# Fitting a minibinder to a restriction endonuclease, one mutation at a time

The site on this Streptomycetaceae restriction endonuclease posed a mixed chemical problem. Its strands and loops placed hydrophobic side chains beside charged groups and exposed backbone. A binder covering such a surface has to bury the greasy parts while giving the polar groups partners to replace the water they lose.

Target sequence: MPEVPYDELRWETVLSVAGQLAEQPAGHGRVLSGVAVEFPTAPGGLAPDLAVLAPDAVRGERGRFGADAVEAVLEVARPGLAEAGRAYAQGGVPLYVVVDPVAAVCTVHTAPAPEGVYREAERVPFGNDLFLPLGGRTVVLRTDPFPGPFPTPGTD

Starting minibinder, 94 residues: PPLTRAERRQIRRGTEVYLRRREPELRRAIESGDEAALRRILRQVRDEQLGYAPGESARRPPRSPYGRRRRERYMENPEFLDILEEVLDEFRRQ

Backbone model:
């Protein structure tokens, strides 16, 4: 069977996460995909696959949110994420999730440090729930609907 | 095979979150001693733990292959339901 293109894996993952967040009780702000956020070490901005904003987040004078407005970032694994991850940590983003649908694993990063690392990381294989500290609450994301790199046969 | 320590932690964490999502209904059932309501809540939490979406029929296997594996794994182990009951009992004592 032909391999699923990366852009489909990315979009299906983002769509699933955004939908799950929208169904949960209030306590987080807007959920955006592909919207540029300014970070201290990336002043031209980065556009994470998904950003969860604080409820009272506002855009700055240049029309972009700053890193302090971001409660969480999610990225679907791709080349070049190391630089983005450093920027998120240096910006103090409290929660950074990397979803790798090819390896079928999530990595949950917390405890950002100014030198550009997250001090904590938890690897969670697909099929297990993610328990994410978001805005002082624990949010659950199910990973069982996340796509894989090959088409899934029909449901039995 | 028995559930691993990691699996038991995952089930406990999930049960706590899923029960907390139902806290108004759960609190009413606990305060009134409504055992039928408590059983209904626990079945809903069980189904979420087995990988079913809200409103999805538990009479069919989950659509996801990851969900099917999770359901099979948990339903083969009596510890799964025991953990759900234990966490519910903890909520009742609050």
């Amino acid at each position: 069977m032909p391999e699923v293109p990366y852009d489909e894996l990315r979009w299906e993952t983002v769509l699933s996460v955004a939908g799950q967040l929208a169904e949960q009780p209030a306590g987080h702000g807007r959920v955006l995909s592909g919207v540029a956020v300014e970070f201290p070490t990336a002043p031209g901005g980065l556009a994470p696959d998904l950003a969860v904003l604080a409820p009272d987040a506002v855009r700055g004078e240049r029309g972009r949110f700053g890193a302090d407005a971001v409660e969480a970032v999610l990225e679907v694994a791709r080349p070049g994420l190391a630089e983005a991850g450093r920027a998120y940590a240096q910006g103090g983003v409290p929660l950074y999730v990397v979803v790798d649908p090819v390896a079928a694993v999530c990595t949950v990063h917390t405890a950002p440090a100014p030198e550009g690392v997250y001090r904590e990381a938890e690897r969670v294989p697909f099929g297990n729930d993610l328990f994410l500290p978001l805005g002082g609450r624990t949010v659950v994301l199910r990973t069982d609907p996340f796509p894989g790199p090959f088409p899934t046969p029909g449901t039995d | 095979p028995p559930l691993t320590r990691a699996e038991r932690r995952q089930i406990r964490r999930g049960t706590e979150v899923y029960l907390r999502r139902r806290e108004p209904e759960l609190r009413r059932a606990i305060e009134s001693g409504d055992e039928a309501a408590l059983r209904r809540i626990l079945r809903q939490v069980r189904d979420e733990q087995l990988g079913y979406a809200p409103g999805e029929s538990a009479r069919r296997p989950p659509r996801s292959p990851y969900g099917r594996r999770r359901r099979e794994r948990y339903m083969e182990n009596p510890e799964f339901l025991d953990i759900l009951e234990e966490v519910l009992d903890e909520f009742r004592r609050q």

All structures and binding outcomes described here were computed, and none was measured. Each variant added one mutation to the best design so far, called the baseline, and was compared with it.

In the starting model, the binder's first helix lay against target Phe131 and Val140. Its third helix and the preceding loop met target Phe126, Gly127, Asp129 and Asp144.

## 1. Arg21Lys

The predicted effect of Arg21Lys on binding was essentially nil. In the binder's first helix, Arg21 had rested against target Gln24 and hydrogen-bonded to it, whereas lysine found no lasting partner. A backbone hydrogen bond from binder Gly51 to target Arg142 also disappeared. These contacts apparently contributed little, and the baseline stayed as it was.

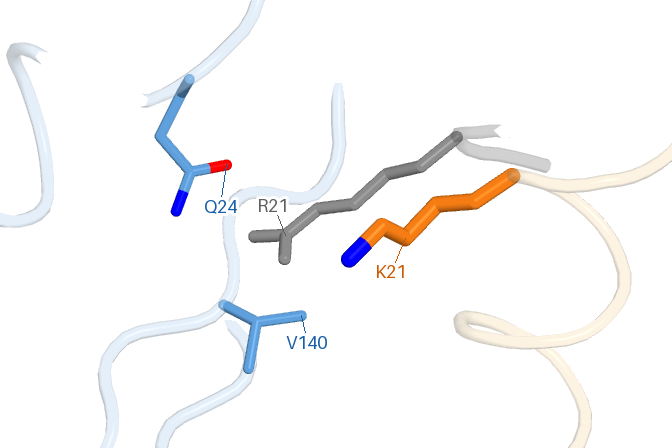
Arg21Lys near target Gln24 and Val140, with the old side chain in gray, the new one in orange and target residues in blue. Each close-up shows one of several predicted models, with close polar atoms joined by dashes; the discussion ignores those that don't recur across predictions.

## 2. Pro65Trp

Carrying Pro65Trp, the binder was predicted to bind much like the baseline. Proline, in the third helix, had made no consistent contact. Tryptophan reached target Phe150, but binder Val17 lost its packing against target Val140. The gains and losses may have cancelled, and the mutation was not kept.

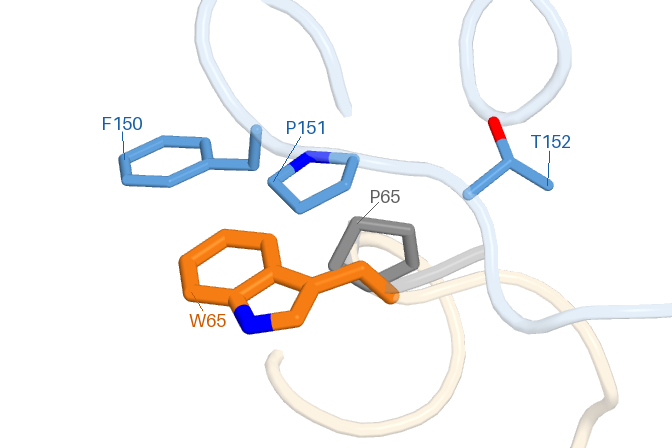
Pro65Trp beside target Phe150, Pro151 and Thr152.

## 3. Gln49Arg

Gln49Arg appeared to improve modelled binding to the target. Glutamine, in the second helix, had only grazed target Asp129, while the longer, positively charged arginine formed a salt bridge with it. Binder Tyr18 gave up its hydrogen bond to that aspartate, and binder Val17 gained contact with target Thr138. A charged partner probably suited the carboxylate better than a neutral one. Arg49 joined the baseline.

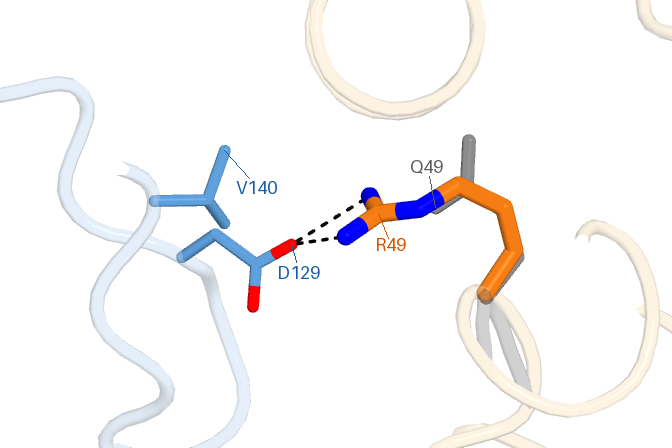
Gln49Arg with target Asp129 and Val140.

## 4. Val17Asp

When Val17Asp was introduced, the prediction was much looser binding. This first-helix valine had nestled against target Thr138 and Val140, and with aspartate the binder could not be placed reliably. A likely cause was the cost of stripping water from a carboxylate to set it against a largely nonpolar patch. Valine stayed.

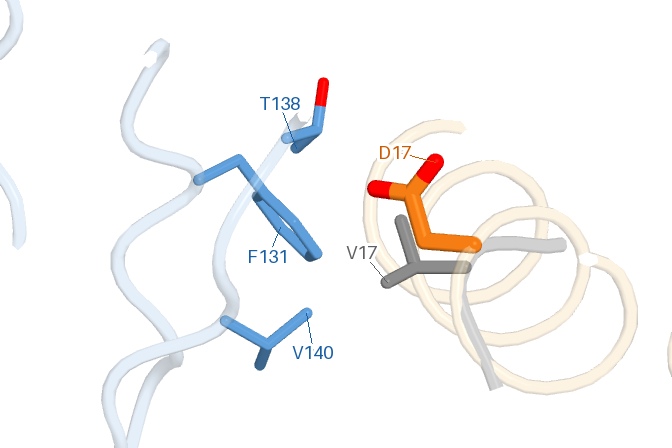
Val17Asp laid onto the earlier design's pose, near target Phe131, Thr138 and Val140.

## 5. Tyr52Val

The computed effect of Tyr52Val on binding was favorable. The backbone of this loop tyrosine had hydrogen-bonded to target Arg142, yet valine made no persistent target contact. Elsewhere, binder Val17 replaced binder Gln10 against target Phe131, and binder Tyr66 traded target Gly127 for Ala104. These exchanges did not clearly explain the gain, which may have been indirect. Val52 was carried forward with Arg49.

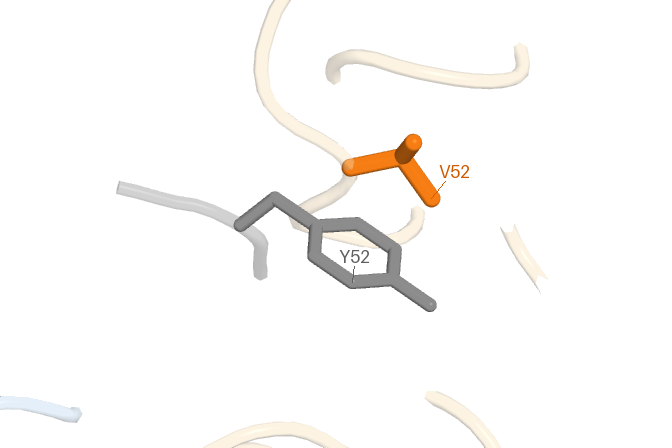
Tyr52Val, with no target residue close enough to be drawn.

## 6. Gly14Asn

With Gly14Asn, the binder was expected to bind far worse than the baseline. Glycine, in the first helix, had just brushed target Phe131. Asparagine packed against that ring and hydrogen-bonded to target Asp129, so the contacts alone did not account for the loss. Perhaps having no side chain let the helix sit close without crowding. Glycine was retained.

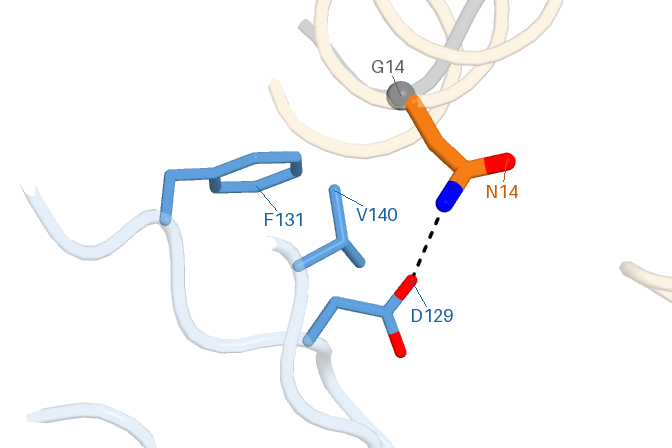
Gly14Asn among target Asp129, Phe131 and Val140.

## 7. Tyr66Gln

Tyr66Gln appeared to impair predicted binding. The third-helix tyrosine had lain against target Ala104, Phe126 and Asp144. Glutamine still touched Phe126 and hydrogen-bonded to the backbones of target Ala104 and Phe126, but the binder shifted and its Ser64 lost a hydrogen bond to target Asp144. The new polar bonds seemingly could not replace the broad surface of an aromatic ring, and tyrosine stayed.

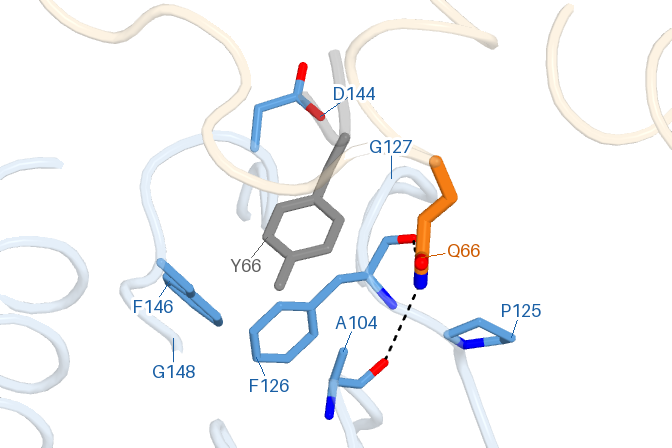
Tyr66Gln with nearby target residues, including Ala104, Phe126 and Asp144.

## 8. Val17Phe

Introducing Val17Phe gave much weaker computed binding. Valine had contacted target Phe131, Thr138 and Val140. Phenylalanine kept these and added target Val139, while binder Gln10 lost its packing against target Asp129. The bulkier ring may have disturbed the seating of the first helix. Together with the aspartate variant, this suggested a position that needed to be both nonpolar and compact. The baseline was unchanged.

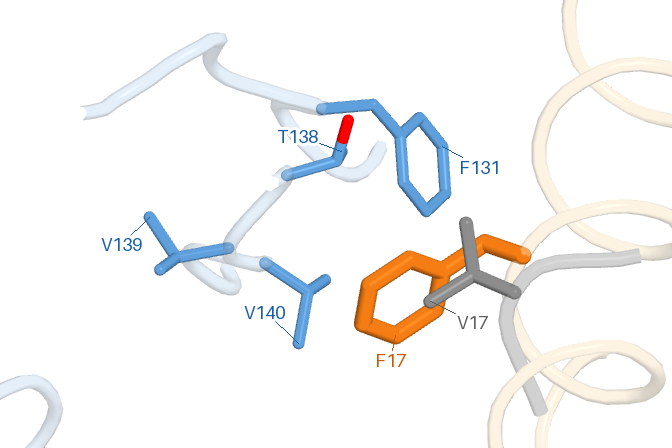
Val17Phe against target Phe131, Thr138, Val139 and Val140.

## 9. Arg13His

The predicted effect of Arg13His was strongly unfavorable. From the first helix, arginine had formed a salt bridge with target Glu122 and leaned on target Phe131. Histidine preserved the ring contact but lost the bridge, and binder Val17 came away from target Val140. Being shorter and mostly uncharged, histidine probably could not serve both the aromatic and the acidic neighbor. Arginine was kept.

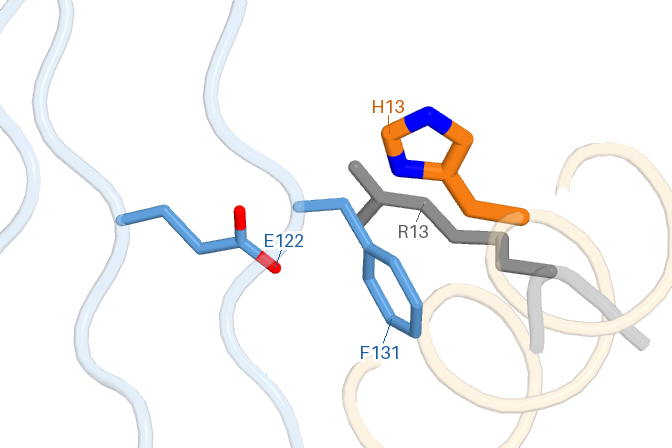
Arg13His beside target Glu122 and Phe131.

## 10. Arg70Met

Carrying Arg70Met, the binder was modelled as binding far worse than the baseline. This third-helix arginine had hydrogen-bonded to the backbone of target Gly127 and paired with target Asp129. Methionine merely rested against target Asp144. It is long and flexible too, but its side chain has neither charge nor hydrogen-bond donors, which likely explained the loss. The mutation was dropped.

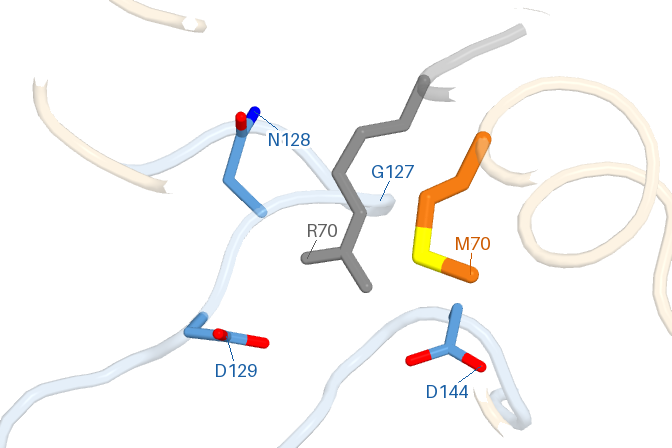
Arg70Met with target Gly127, Asn128, Asp129 and Asp144.

## 11. Ser64Phe

Ser64Phe appeared to weaken binding in the model. Serine, in the loop before the third helix, had hydrogen-bonded to the backbone of target Asp144. Phenylalanine exchanged that bond for packing against target Pro145, Phe146 and Pro147. The added nonpolar contact apparently did not repay the loss of a well-placed hydroxyl, and serine remained.

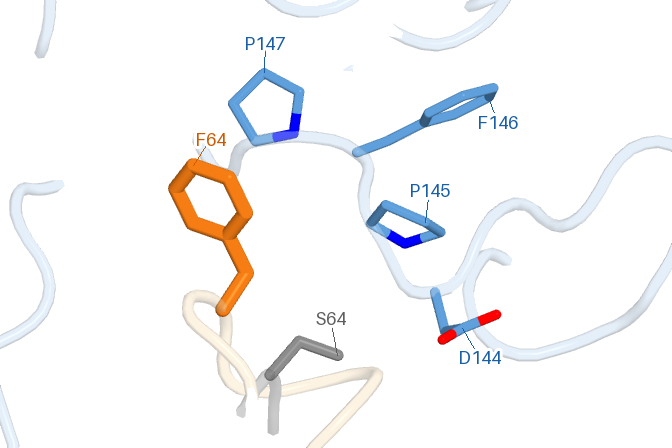
Ser64Phe alongside target Asp144, Pro145, Phe146 and Pro147.

## 12. Gln10Ala

Once Gln10Ala was introduced, predicted binding became far looser. The first-helix glutamine had packed against target Asn128 and Asp129 and hydrogen-bonded to the latter's backbone. The variant adopted a different pose, in which alanine only skimmed target Gln24 and Val140. This suggested that the glutamine helped hold the helix in register, and the baseline kept it.

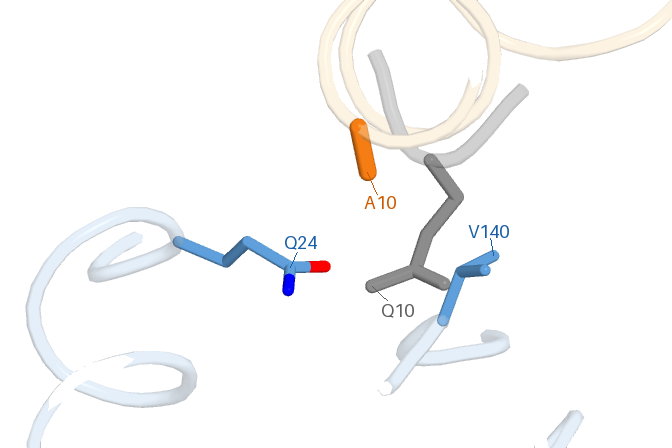
Gln10Ala near target Gln24 and Val140, with the old binder laid onto the new pose.

## 13. Gln10Arg

The computed effect of Gln10Arg was strongly unfavorable. In place of glutamine's bond to the target Asp129 backbone, arginine hydrogen-bonded to the backbone of target Arg123, touched target Val124 and Asn128, and paired with target Asp156. Meanwhile, binder Arg49 lost its salt bridge to Asp129, and binder Val17 left target Phe131. Since both a shorter and a longer residue fared badly, glutamine's particular reach and neutral amide probably mattered. The baseline stood.

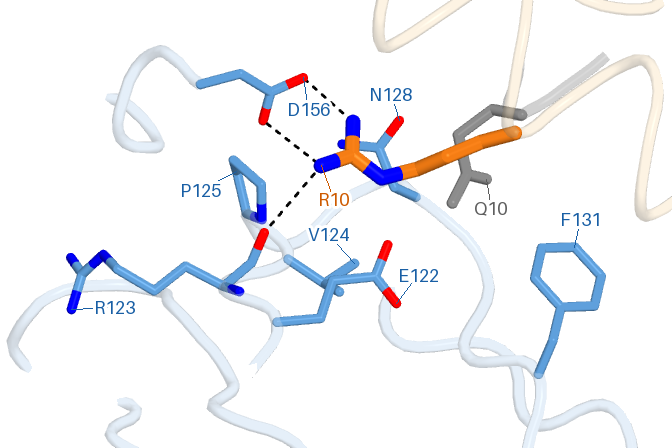
Gln10Arg with nearby target residues, including Arg123, Val124, Asn128 and Asp156.

## 14. Arg13Phe

With Arg13Phe, the binder was predicted to bind far worse than the baseline. Arginine had engaged target Glu122 and Phe131, but this variant gave no trustworthy arrangement from which to read new contacts. As with histidine, a ring seemed a poor substitute for a long, positively charged side chain. Arginine stayed.

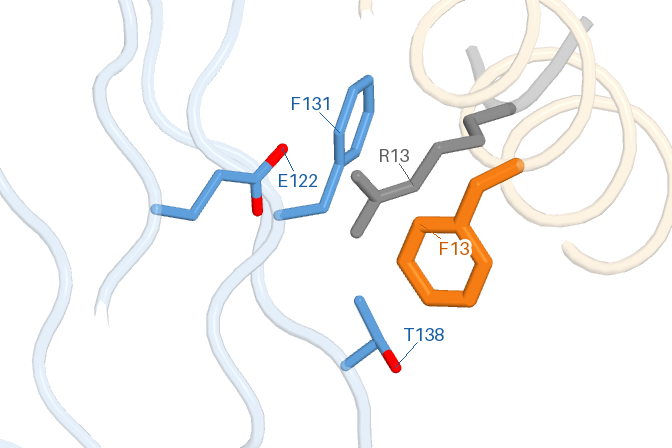
Arg13Phe near target Glu122, Phe131 and Thr138.

## 15. Ser64Met

Ser64Met appeared to impair computed binding. Methionine touched target Pro145 but could not reproduce serine's hydrogen bond to the target Asp144 backbone. A flexible hydrophobic residue thus fell short just as the aromatic one had, pointing to serine's hydroxyl, its small size or both. The mutation was not adopted.

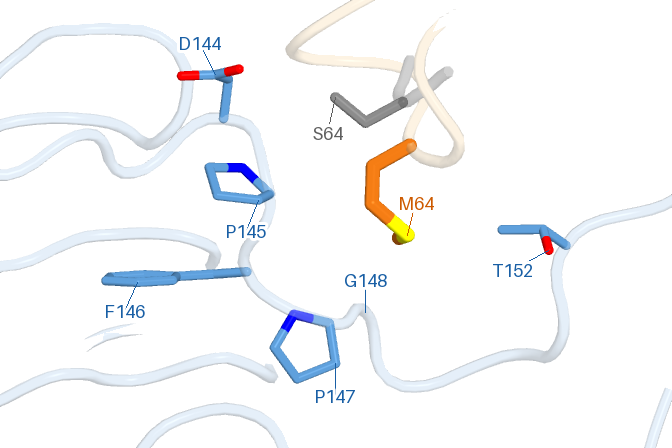
Ser64Met beside target residues including Asp144, Pro145, Phe146 and Pro147.

## 16. Arg70His

Introducing Arg70His led to much looser predicted binding. Where arginine had linked target Gly127 and Asp129, histidine left the binder's placement uncertain. Histidine can donate a hydrogen bond, but it presumably lacked the reach and dependable charge needed here, in keeping with the methionine result. The baseline kept arginine.

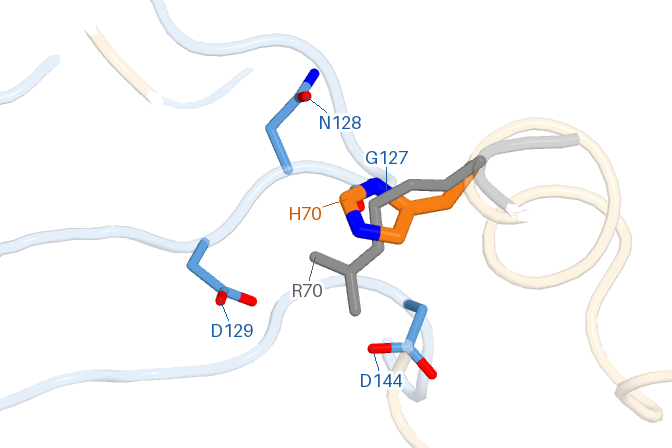
Arg70His with target Gly127, Asn128, Asp129 and Asp144.

## 17. Ala6Phe

The predicted effect of Ala6Phe on binding was favorable. Alanine, early in the first helix, had made no stable target contact. Phenylalanine reached target Pro125 and Asn128 without displacing other contacts. Aromatic rings often pack well against proline, and this one plausibly extended the buried surface at the edge of the interface. Phe6 joined Arg49 and Val52 in the baseline.

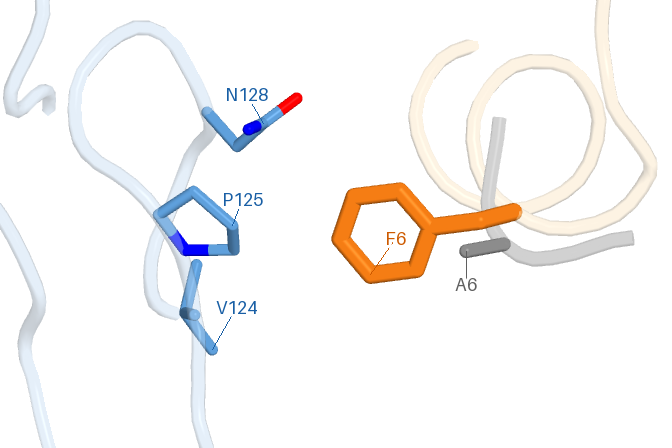
Ala6Phe beside target Val124, Pro125 and Asn128.

## 18. Phe6Gln

Carrying Phe6Gln, the binder was expected to bind worse than the baseline. The ring's contacts with target Pro125 and Asn128 vanished, and glutamine formed no lasting replacement. Neither small alanine nor longer, polar glutamine matched phenylalanine, supporting the inference that a broad nonpolar face mattered more than length alone. Phenylalanine was retained.

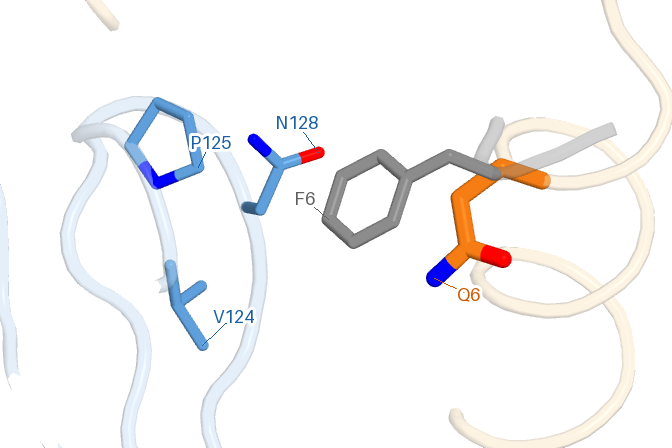
Phe6Gln beside target Val124, Pro125 and Asn128.

## The resulting design

The best design overall carried Ala6Phe, Gln49Arg and Tyr52Val. It was predicted to bind far better than the starting design, and its interface was modelled with confidence.

Final sequence: PPLTRFERRQIRRGTEVYLRRREPELRRAIESGDEAALRRILRQVRDERLGVAPGESARRPPRSPYGRRRRERYMENPEFLDILEEVLDEFRRQ

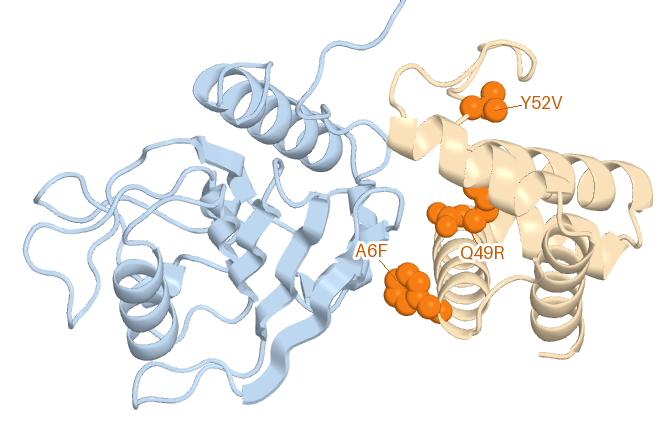
The whole final complex, with the target in pale blue, the binder in pale orange and the side chains that differ from the start as orange spheres.

## What this target wants from a binder

Along the binder's first helix, the predictions favored side chains closely matched to the available space. These were an aromatic ring at position 6 against target Pro125, glutamine at 10 for the target Asp129 backbone, glycine at 14, and a compact hydrophobic residue at 17 against target Phe131, Thr138 and Val140. Arginine was preferred at binder position 13, although the final model showed only its packing on Phe131, so its salt bridge to target Glu122 may not have been the whole reason.

Around the target's aspartates, the predictions favored long, positively charged side chains. Binder Arg49 and Arg70 both paired with target Asp129, and Arg70 also reached target Asp144 in the final model. Nearby, they favored a small hydrogen-bonding residue at binder position 64 and an aromatic one at 66, lying against target Ala104 and Phe126. Valine was preferred to tyrosine at binder position 52 for unclear reasons, while positions 21 and 65 each tolerated the one substitution tried.

The predictions argued against negative charge or extra bulk at binder position 17, asparagine at 14, large hydrophobic residues at 64, and giving up binder Gln10, Arg13 or Arg70. Several variants made new contacts and still fared worse, so added contact alone was a poor guide. The predictions favored reaching out from underused positions with suitable chemistry while leaving the main anchors in place.